# Reshaping a minibinder against very short patch repair endonuclease

The binder covered a largely helical surface of very short patch repair endonuclease, a bacterial DNA repair enzyme. This surface ran from the target's N-terminal segment to a cluster of phenylalanine and tryptophan side chains, with arginines and lysines along the way. The binder was a 72-residue protein with three helices.

Target sequence: MDHLEPKARSQLMSRVRSRNTQPEMKLRKALYARGLRYRLHAKELPGKPDIVFRTARIAIFVHGCFWHQHYGCIRAAVPKSNTAFWKKKLNGNVARDCRNREALIAIGYRVITVWECEIKTIEGLRTIVETIAHEVAEGHA

Starting binder sequence: QLFGNVDYGNKRPVLRALRRLLRLLRGGEDAEDVRYLFDQVLMAADRRGVQIDEDMQEVADEFMERVDEALQ

Structure prediction before any mutation:
């Protein structure tokens, strides 16, 4: 019988959420420290963006490089084993990301993708934060 | 390891874990969270040399379709 006990399931899912949100939390803290104020208003927007500047109409996705296939990134190399399977799965993720981006643009949002590799260093994080700050300022103009 | 006691070098435990995760998704667990687990199981099995067979493919196809629907 393949099942997960309710308590073990809850503990497992709690650990998943903590690990899955670490890059997002890093970016959120840096944006907040920079003086930017965002909403976590993802549920009603296409793709449920990780960070939203509602007045400026900017939606931000924080993506893992492998799972969302960051072009040109060494972390996005397709595995050499089971290659047909992985290409299908990863291309499906890319197609969904594209559809979500298009849907957000159609309702007046600018979409910024932040890759995990771009914010691994302090310098990279600072560069990303300043880029977002510039976009937010332009969105208010 | 999220499923620390799964023998990722063996097709049957891997398939059982994938089916369990599909049931969690069918049961209303957050699609992005369950997808993260599902992807980690597939990657761990792949790294151990497990060939992704037709049964695993069918589970993965349904899983991906349901994730796509949940995230639209």
């Amino acid at each position: 019988m393949d099942h997960l006990e309710p308590k073990a399931r809850s503990q497992l899912m709690s650990r998943v959420r903590s690990r899955n949100t670490q890059p997002e939390m890093k970016l959120r803290k840096a944006l907040y420290a920079r003086g930017l104020r965002y909403r976590l208003h993802a549920k009603e927007l296409p793709g449920k963006p990780d960070i939203v500047f509602r007045t400026a109409r900017i939606a931000i996705f924080v993506h893992g490089c492998f799972w969302h296939q960051h072009y040109g990134c060494i972390r996005a190399a397709v595995p050499k084993s089971n290659t047909a399977f992985w290409k299908k799965k990863l291309n499906g993720n890319v197609a969904r990301d594209c559809r979500n981006r298009e849907a957000l643009i159609a309702i007046g949002y600018r979409v910024i993708t932040v890759w995990e590799c771009e914010i691994k260093t302090i310098e990279g994080l600072r560069t990303i934060v300043e880029t977002i700050a510039h976009e937010v300022a332009e969105g208010h103009a | 390891q999220l499923f620390g006691n799964v023998d990722y070098g063996n097709k049957r435990p891997v398939l059982r874990a994938l089916r369990r995760l599909l049931r969690l998704l069918r049961g209303g667990e957050d699609a992005e969270d369950v997808r993260y687990l599902f992807d980690q199981v597939l990657m761990a099995a792949d790294r151990r040399g497990v060939q992704i067979d037709e049964d695993m493919q069918e589970v993965a196809d349904e899983f991906m379709e349901r994730v796509d629907e949940a995230l639209q």

All structures and outcomes here were computed predictions, with no affinity measurements behind them. Each step was built on the best design so far and compared with it.

## 1. Arginine 20 to glutamate

Changing arginine 20 to glutamate in the binder's first helix was expected to help, and the replacement was kept. Arg20 had rested against target His3 and Leu4, whereas Glu20 only grazed target Met1. Binder Glu29 also lost its salt bridge to target Arg9, so the contacts did not explain the gain. Removing a positive charge near an arginine-rich target helix may have eased repulsion.

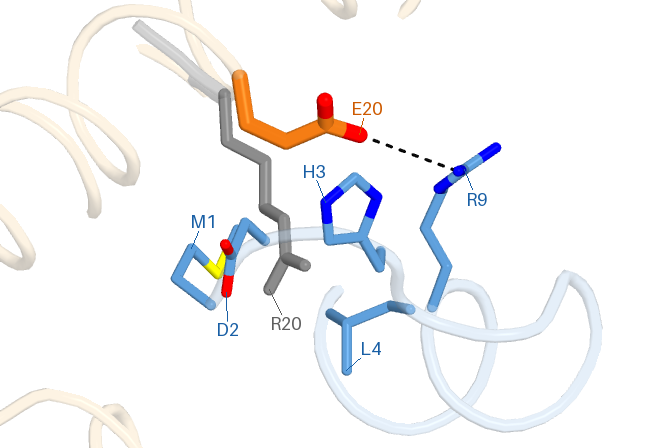
Arginine 20 to glutamate, with the old side chain in gray, the new one in orange, and target residues including Met1, His3, Leu4 and Arg9 in blue. Each close-up shows one of several predicted models, with close polar atoms joined by dashes; the description keeps to bonds found in a majority of the models.

## 2. Leucine 42 to methionine

In the second helix, leucine 42 to methionine was predicted to boost binding and was carried forward. Both side chains lay against target Phe85 and Trp86, although Met42 gave up the contact with target Lys89. Unbranched, flexible methionine may have fitted the aromatic rings more comfortably. Elsewhere, binder Leu2 and Glu20 gained hydrogen bonds to target Arg15 and Leu4, respectively, while binder Asp33 lost its salt bridge to target Arg17.

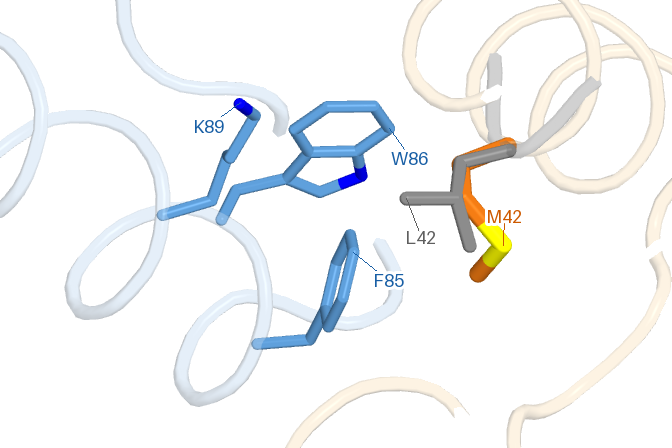
Leucine 42 to methionine, with target Phe85, Trp86 and Lys89.

## 3. Phenylalanine 3 to tryptophan and glutamate 29 to methionine

Two loop replacements, phenylalanine 3 to tryptophan and glutamate 29 to methionine, together ranked far worse and were dropped. Trp3 still touched target Leu12 but no longer reached Met1. Glu29 had paired with target Arg9 and leaned on Met13, while neutral Met29 merely brushed Met13. The binder also shifted on the target. The larger ring, the lost charge or both could have been responsible.

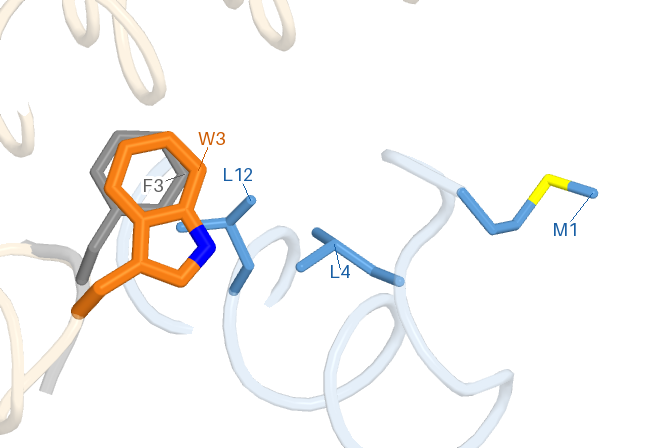
Phenylalanine 3 to tryptophan, with target Met1, Leu4 and Leu12.

## 4. Aspartate 39 to arginine

Changing aspartate 39 to arginine in the second helix was predicted to diminish binding greatly, so Asp39 stayed. The aspartate had touched target Trp67 and formed a salt bridge with Lys89. Arginine reached target Phe66 and Trp67, but the bridge disappeared and the binder moved. Placing a positive charge where a lysine had found its negative partner probably turned attraction into repulsion.

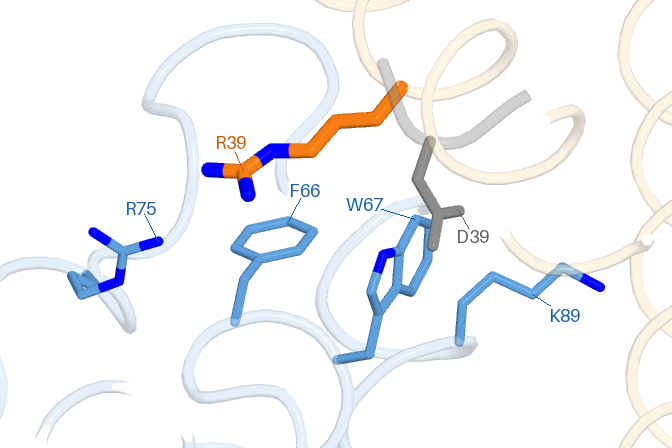
Aspartate 39 to arginine, with target Phe66, Trp67, Arg75 and Lys89.

## 5. Glutamate 32 to aspartate and arginine 35 to aspartate

Glutamate 32 to aspartate and arginine 35 to aspartate, both in the second helix, were favored by the calculation and joined the best design so far. Glu32 had hardly reached target Arg19, whereas Asp32 made a backbone hydrogen bond to it and a salt bridge to target Lys48. Arg35 had sat near the like charges of target Lys89 and Arg96, while Asp35 paired with Lys89. Exchanging repulsion for attraction was a plausible benefit, but neither replacement was tested alone, so the credit belonged to the pair.

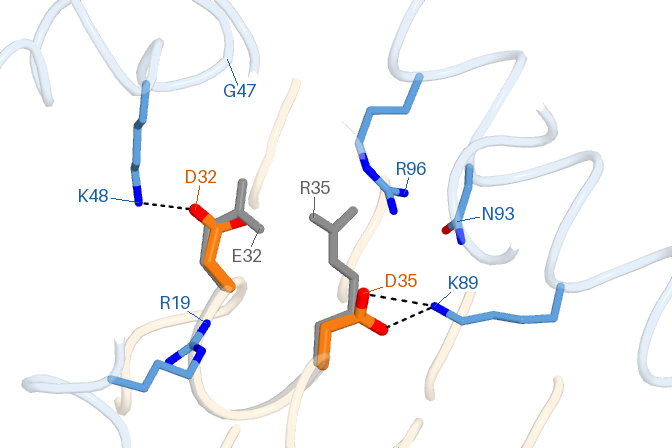
Arginine 35 to aspartate and glutamate 32 to aspartate, with target residues including Arg19, Lys48, Lys89 and Arg96.

## 6. Aspartate 68 to glutamate

In the third helix, aspartate 68 to glutamate ranked about the same and was not adopted. Either acid formed salt bridges with target Arg96 and Arg99. These long, flexible partners could presumably accommodate a side chain one carbon longer.

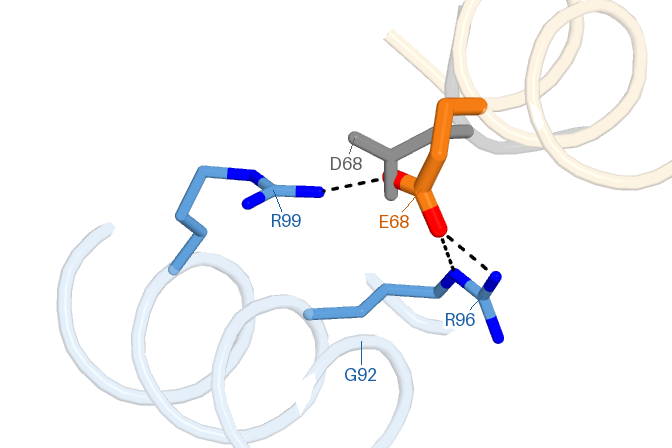
Aspartate 68 to glutamate, with target Gly92, Arg96 and Arg99.

## 7. Arginine 23 to lysine

Arginine 23 to lysine, in the first helix, was expected neither to help nor to hurt, and Arg23 remained. The arginine had only skimmed target Asp2 and His3, and lysine found no lasting partner. With the charge preserved, little seemed to be at stake.

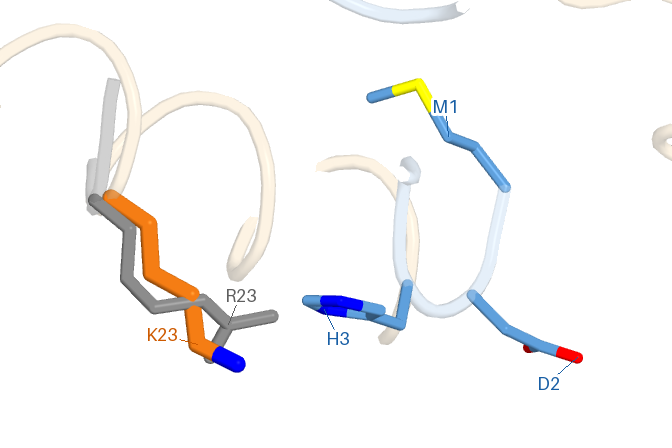
Arginine 23 to lysine, with target Met1, Asp2 and His3.

## 8. Isoleucine 52 to valine

The loop replacement isoleucine 52 to valine left predicted binding essentially unchanged and was set aside. Both residues nestled against target Asn82 and Phe85 and made a backbone hydrogen bond to Asn82. Although binder Met64 lost touch with target Phe85, the smaller branched side chain apparently did much the same job.

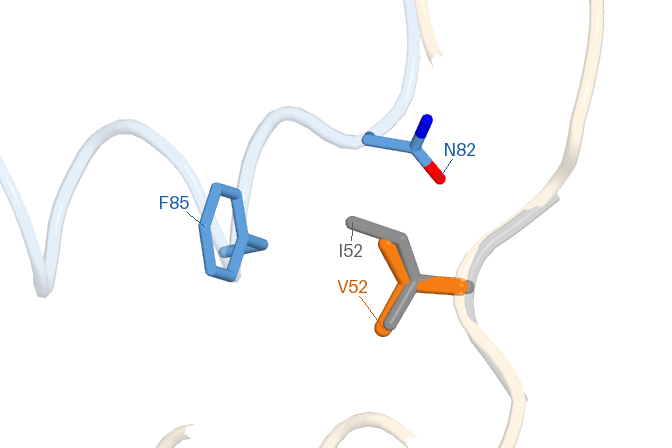
Isoleucine 52 to valine, with target Asn82 and Phe85.

## 9. Leucine 2 to isoleucine

Near the binder's N-terminus, leucine 2 to isoleucine was neither favored nor disfavored, so Leu2 was retained. Leucine had lain against target Leu12, while isoleucine made only glancing contact with Leu12 and Arg15. Binder Tyr36 meanwhile gained a contact with target Val16. Either these changes offset each other or this loop contact mattered little.

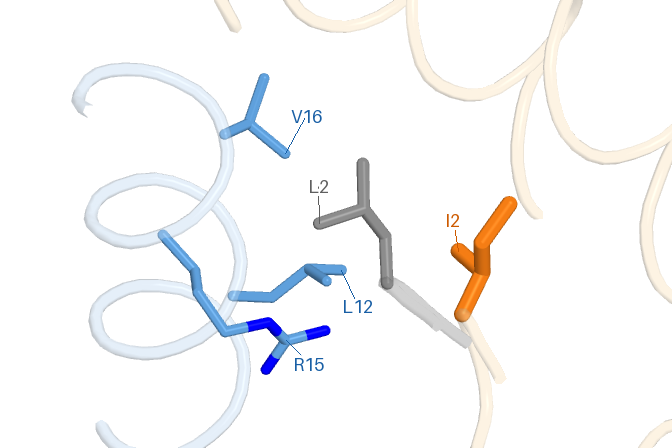
Leucine 2 to isoleucine, with target Leu12, Arg15 and Val16.

## 10. Glutamine 51 to glutamate

Changing glutamine 51 to glutamate, in the loop before the third helix, made no appreciable difference to the ranking and was not kept. Both side chains scarcely met target Asn82. The new negative charge found no positive partner, which suggested that placement mattered as well as overall charge.

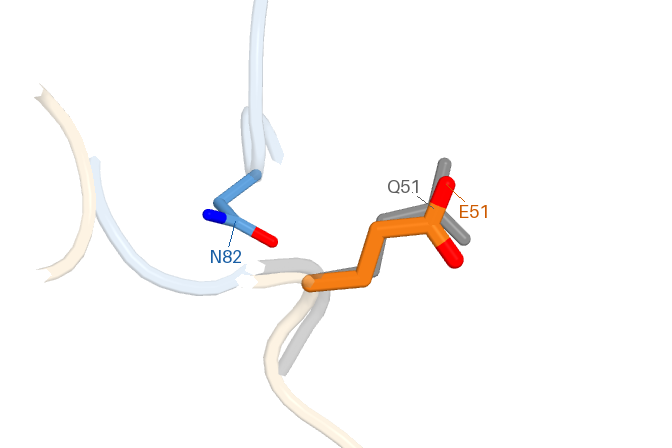
Glutamine 51 to glutamate, with target Asn82.

## 11. Glutamate 20 to tryptophan

The variant carrying glutamate 20 to tryptophan was expected to be a much weaker binder and was discarded. Glu20 had by now settled against target His3. Trp20 instead contacted target Leu4, Arg9 and Leu12, with the whole binder sitting differently. The bulky ring may not have fitted the earlier arrangement, so its new contacts could have come at the expense of the wider interface.

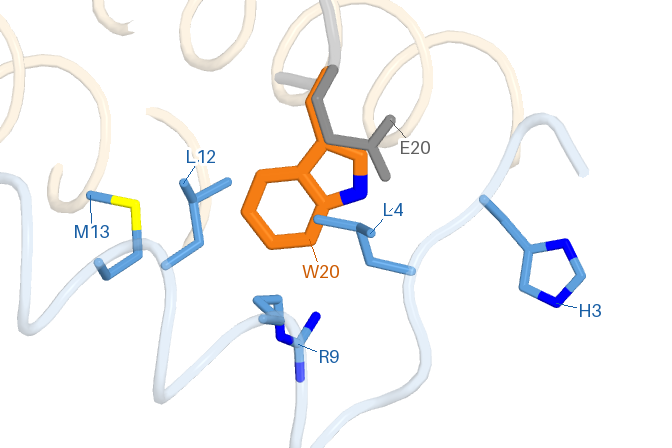
Glutamate 20 to tryptophan, with the old binder overlaid on the new pose and target residues including His3, Leu4, Arg9 and Leu12.

## 12. Glutamate 20 to methionine

At the same position, glutamate 20 to methionine ranked about level with the best design so far, which kept Glu20. Methionine traded the contact with target His3 for Asp2 and Leu4. A negative charge therefore seemed unnecessary here, since a pliable neutral side chain served about as well.

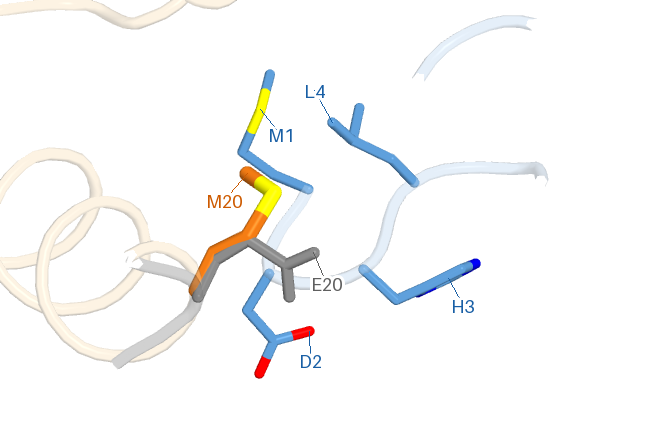
Glutamate 20 to methionine, with target Met1, Asp2, His3 and Leu4.

## 13. Glutamate 20 to arginine and aspartate 61 to glutamine

Combining glutamate 20 to arginine with aspartate 61 to glutamine was strongly disfavored by the calculation, and neither went forward. Arg20 left target His3, touched Asp2 and hydrogen-bonded to the backbone of Met1 and Asp2. In the third helix, Gln61 still touched target Lys88 but lacked the salt bridge that Asp61 had made. Step 1 had already ranked arginine below glutamate at position 20, and the lost bridge may have added to that cost.

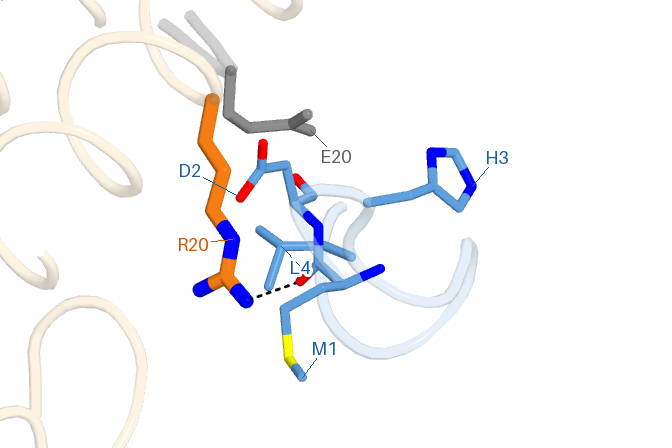
Glutamate 20 to arginine, with target Met1, Asp2, His3 and Leu4.

## 14. Tyrosine 36 to histidine and aspartate 46 to asparagine

In the second helix, tyrosine 36 to histidine and aspartate 46 to asparagine were together predicted to leave binding much as it was, and were not retained. His36 kept the tyrosine's contact with target Arg19 and added a hydrogen bond. Asp46 had hydrogen-bonded to target Ser81 and Asn82, while Asn46 bonded to Ser81 and Trp86. This site may have needed polar groups more than charge, though opposing effects of the replacements could not be excluded.

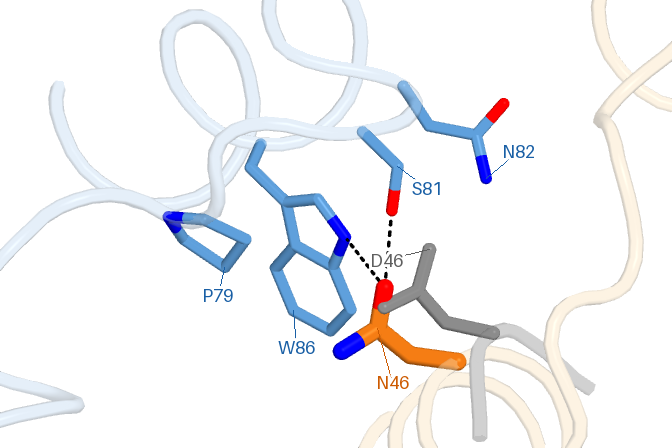
Aspartate 46 to asparagine, with target Pro79, Ser81, Asn82 and Trp86.

## 15. Aspartate 33 to isoleucine

Aspartate 33 to isoleucine, early in the second helix, was expected to hurt, and Asp33 stayed. Isoleucine preserved the contacts with target Val16 and Arg17 and reached Met13, but could not form the aspartate's salt bridge to Arg19. Binder Glu29 also lost touch with target Met13. The added hydrophobic contact apparently did not repay the lost charge pairing.

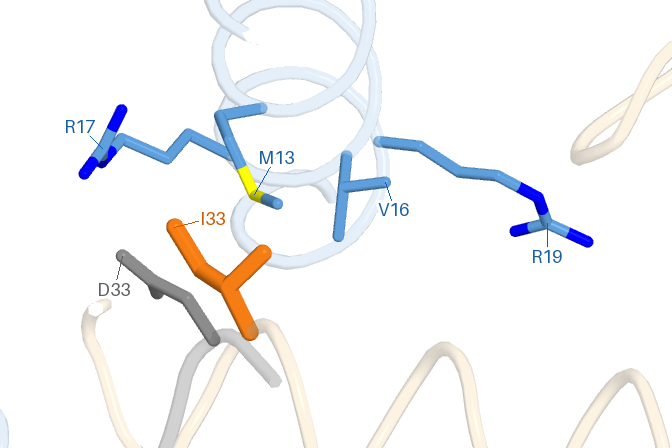
Aspartate 33 to isoleucine, with target Met13, Val16, Arg17 and Arg19.

## 16. Arginine 16 to lysine

With arginine 16 to lysine in the first helix, the ranking hardly moved, and the replacement was left out. Arg16 had rested on target Asp2, whereas Lys16 held no consistent contact. That contact probably contributed little.

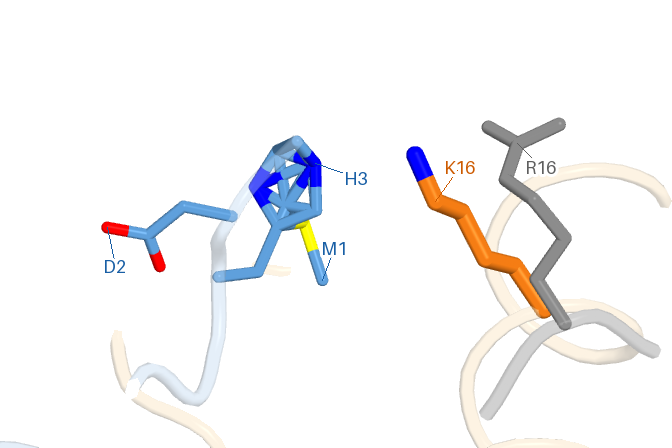
Arginine 16 to lysine, with target Met1, Asp2 and His3.

## 17. Glutamate 29 to glutamine and aspartate 61 to glutamine

Glutamate 29 to glutamine together with aspartate 61 to glutamine was predicted to diminish binding sharply, so both acids remained. The loop residue Glu29 had paired with target Arg17 and leaned on Met13, while Gln29 only grazed Met13. Gln61 again touched target Lys88 without a salt bridge. Lost charge pairing was a likely cause, although the share of each position remained unknown.

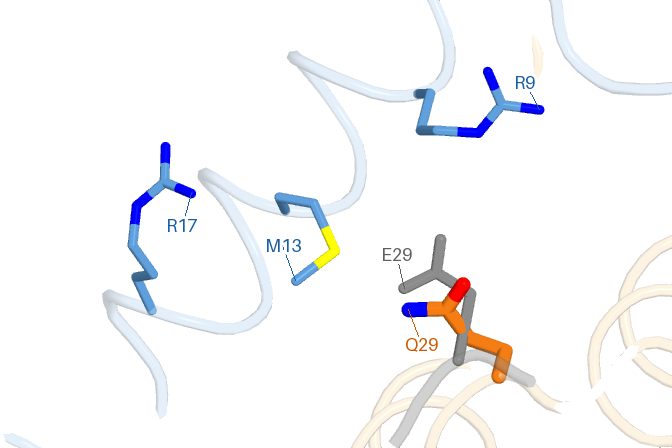
Glutamate 29 to glutamine, with target Arg9, Met13 and Arg17.

## The resulting design

The best design overall came from step 5 and ranked far better than the start. It carried arginine 20 to glutamate, glutamate 32 to aspartate, arginine 35 to aspartate and leucine 42 to methionine.

Final binder sequence: QLFGNVDYGNKRPVLRALRELLRLLRGGEDADDVDYLFDQVMMAADRRGVQIDEDMQEVADEFMERVDEALQ

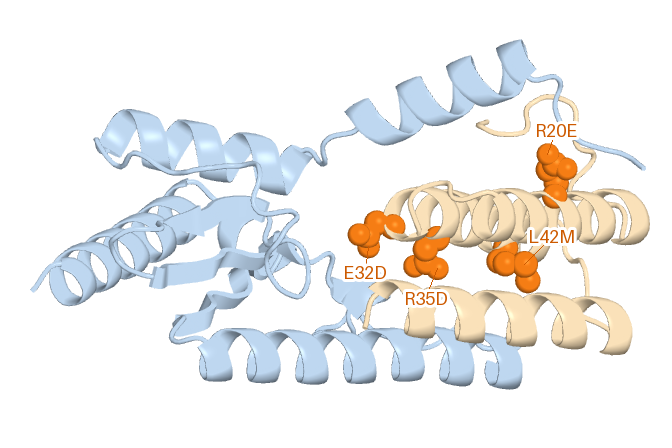
The whole final complex, with the target in pale blue, the binder in pale orange and the side chains that differ from the start as orange spheres.

## What the predictions favored for this target

The predictions favored hydrophobic contacts flanked by acidic side chains, with the binder's second helix carrying much of a confidently modelled interface. Binder Phe38, Met42 and Met43 covered the target's aromatic cluster of Phe66, Trp67, Phe85 and Trp86, supported by binder Ile52 and Met64. Methionine was preferred to leucine at position 42. Binder Leu37 covered target Leu12, Met13 and Val16, and binder Asp46 supplied hydrogen bonds to the target loop around Ser81. Positions 37, 38, 43 and 64 were never varied, so their roles rested on the modelled contacts alone.

Acids were favored where they faced the target's lysines and arginines. Single replacements supported binder Asp33 opposite target Arg19 and binder Asp39 opposite target Lys89, and either acid served at position 68. Support for binder Glu29, Asp32, Asp35 and Asp61 came only from paired replacements. Position 20 accepted glutamate or methionine, and conservative changes at binder positions 2, 16, 23, 51 and 52 made little difference.

The calculation disfavored arginine at binder positions 20 and 39, bulky tryptophan at position 20, and giving up salt-bridging acids for neutral side chains, even when new contacts appeared in their place.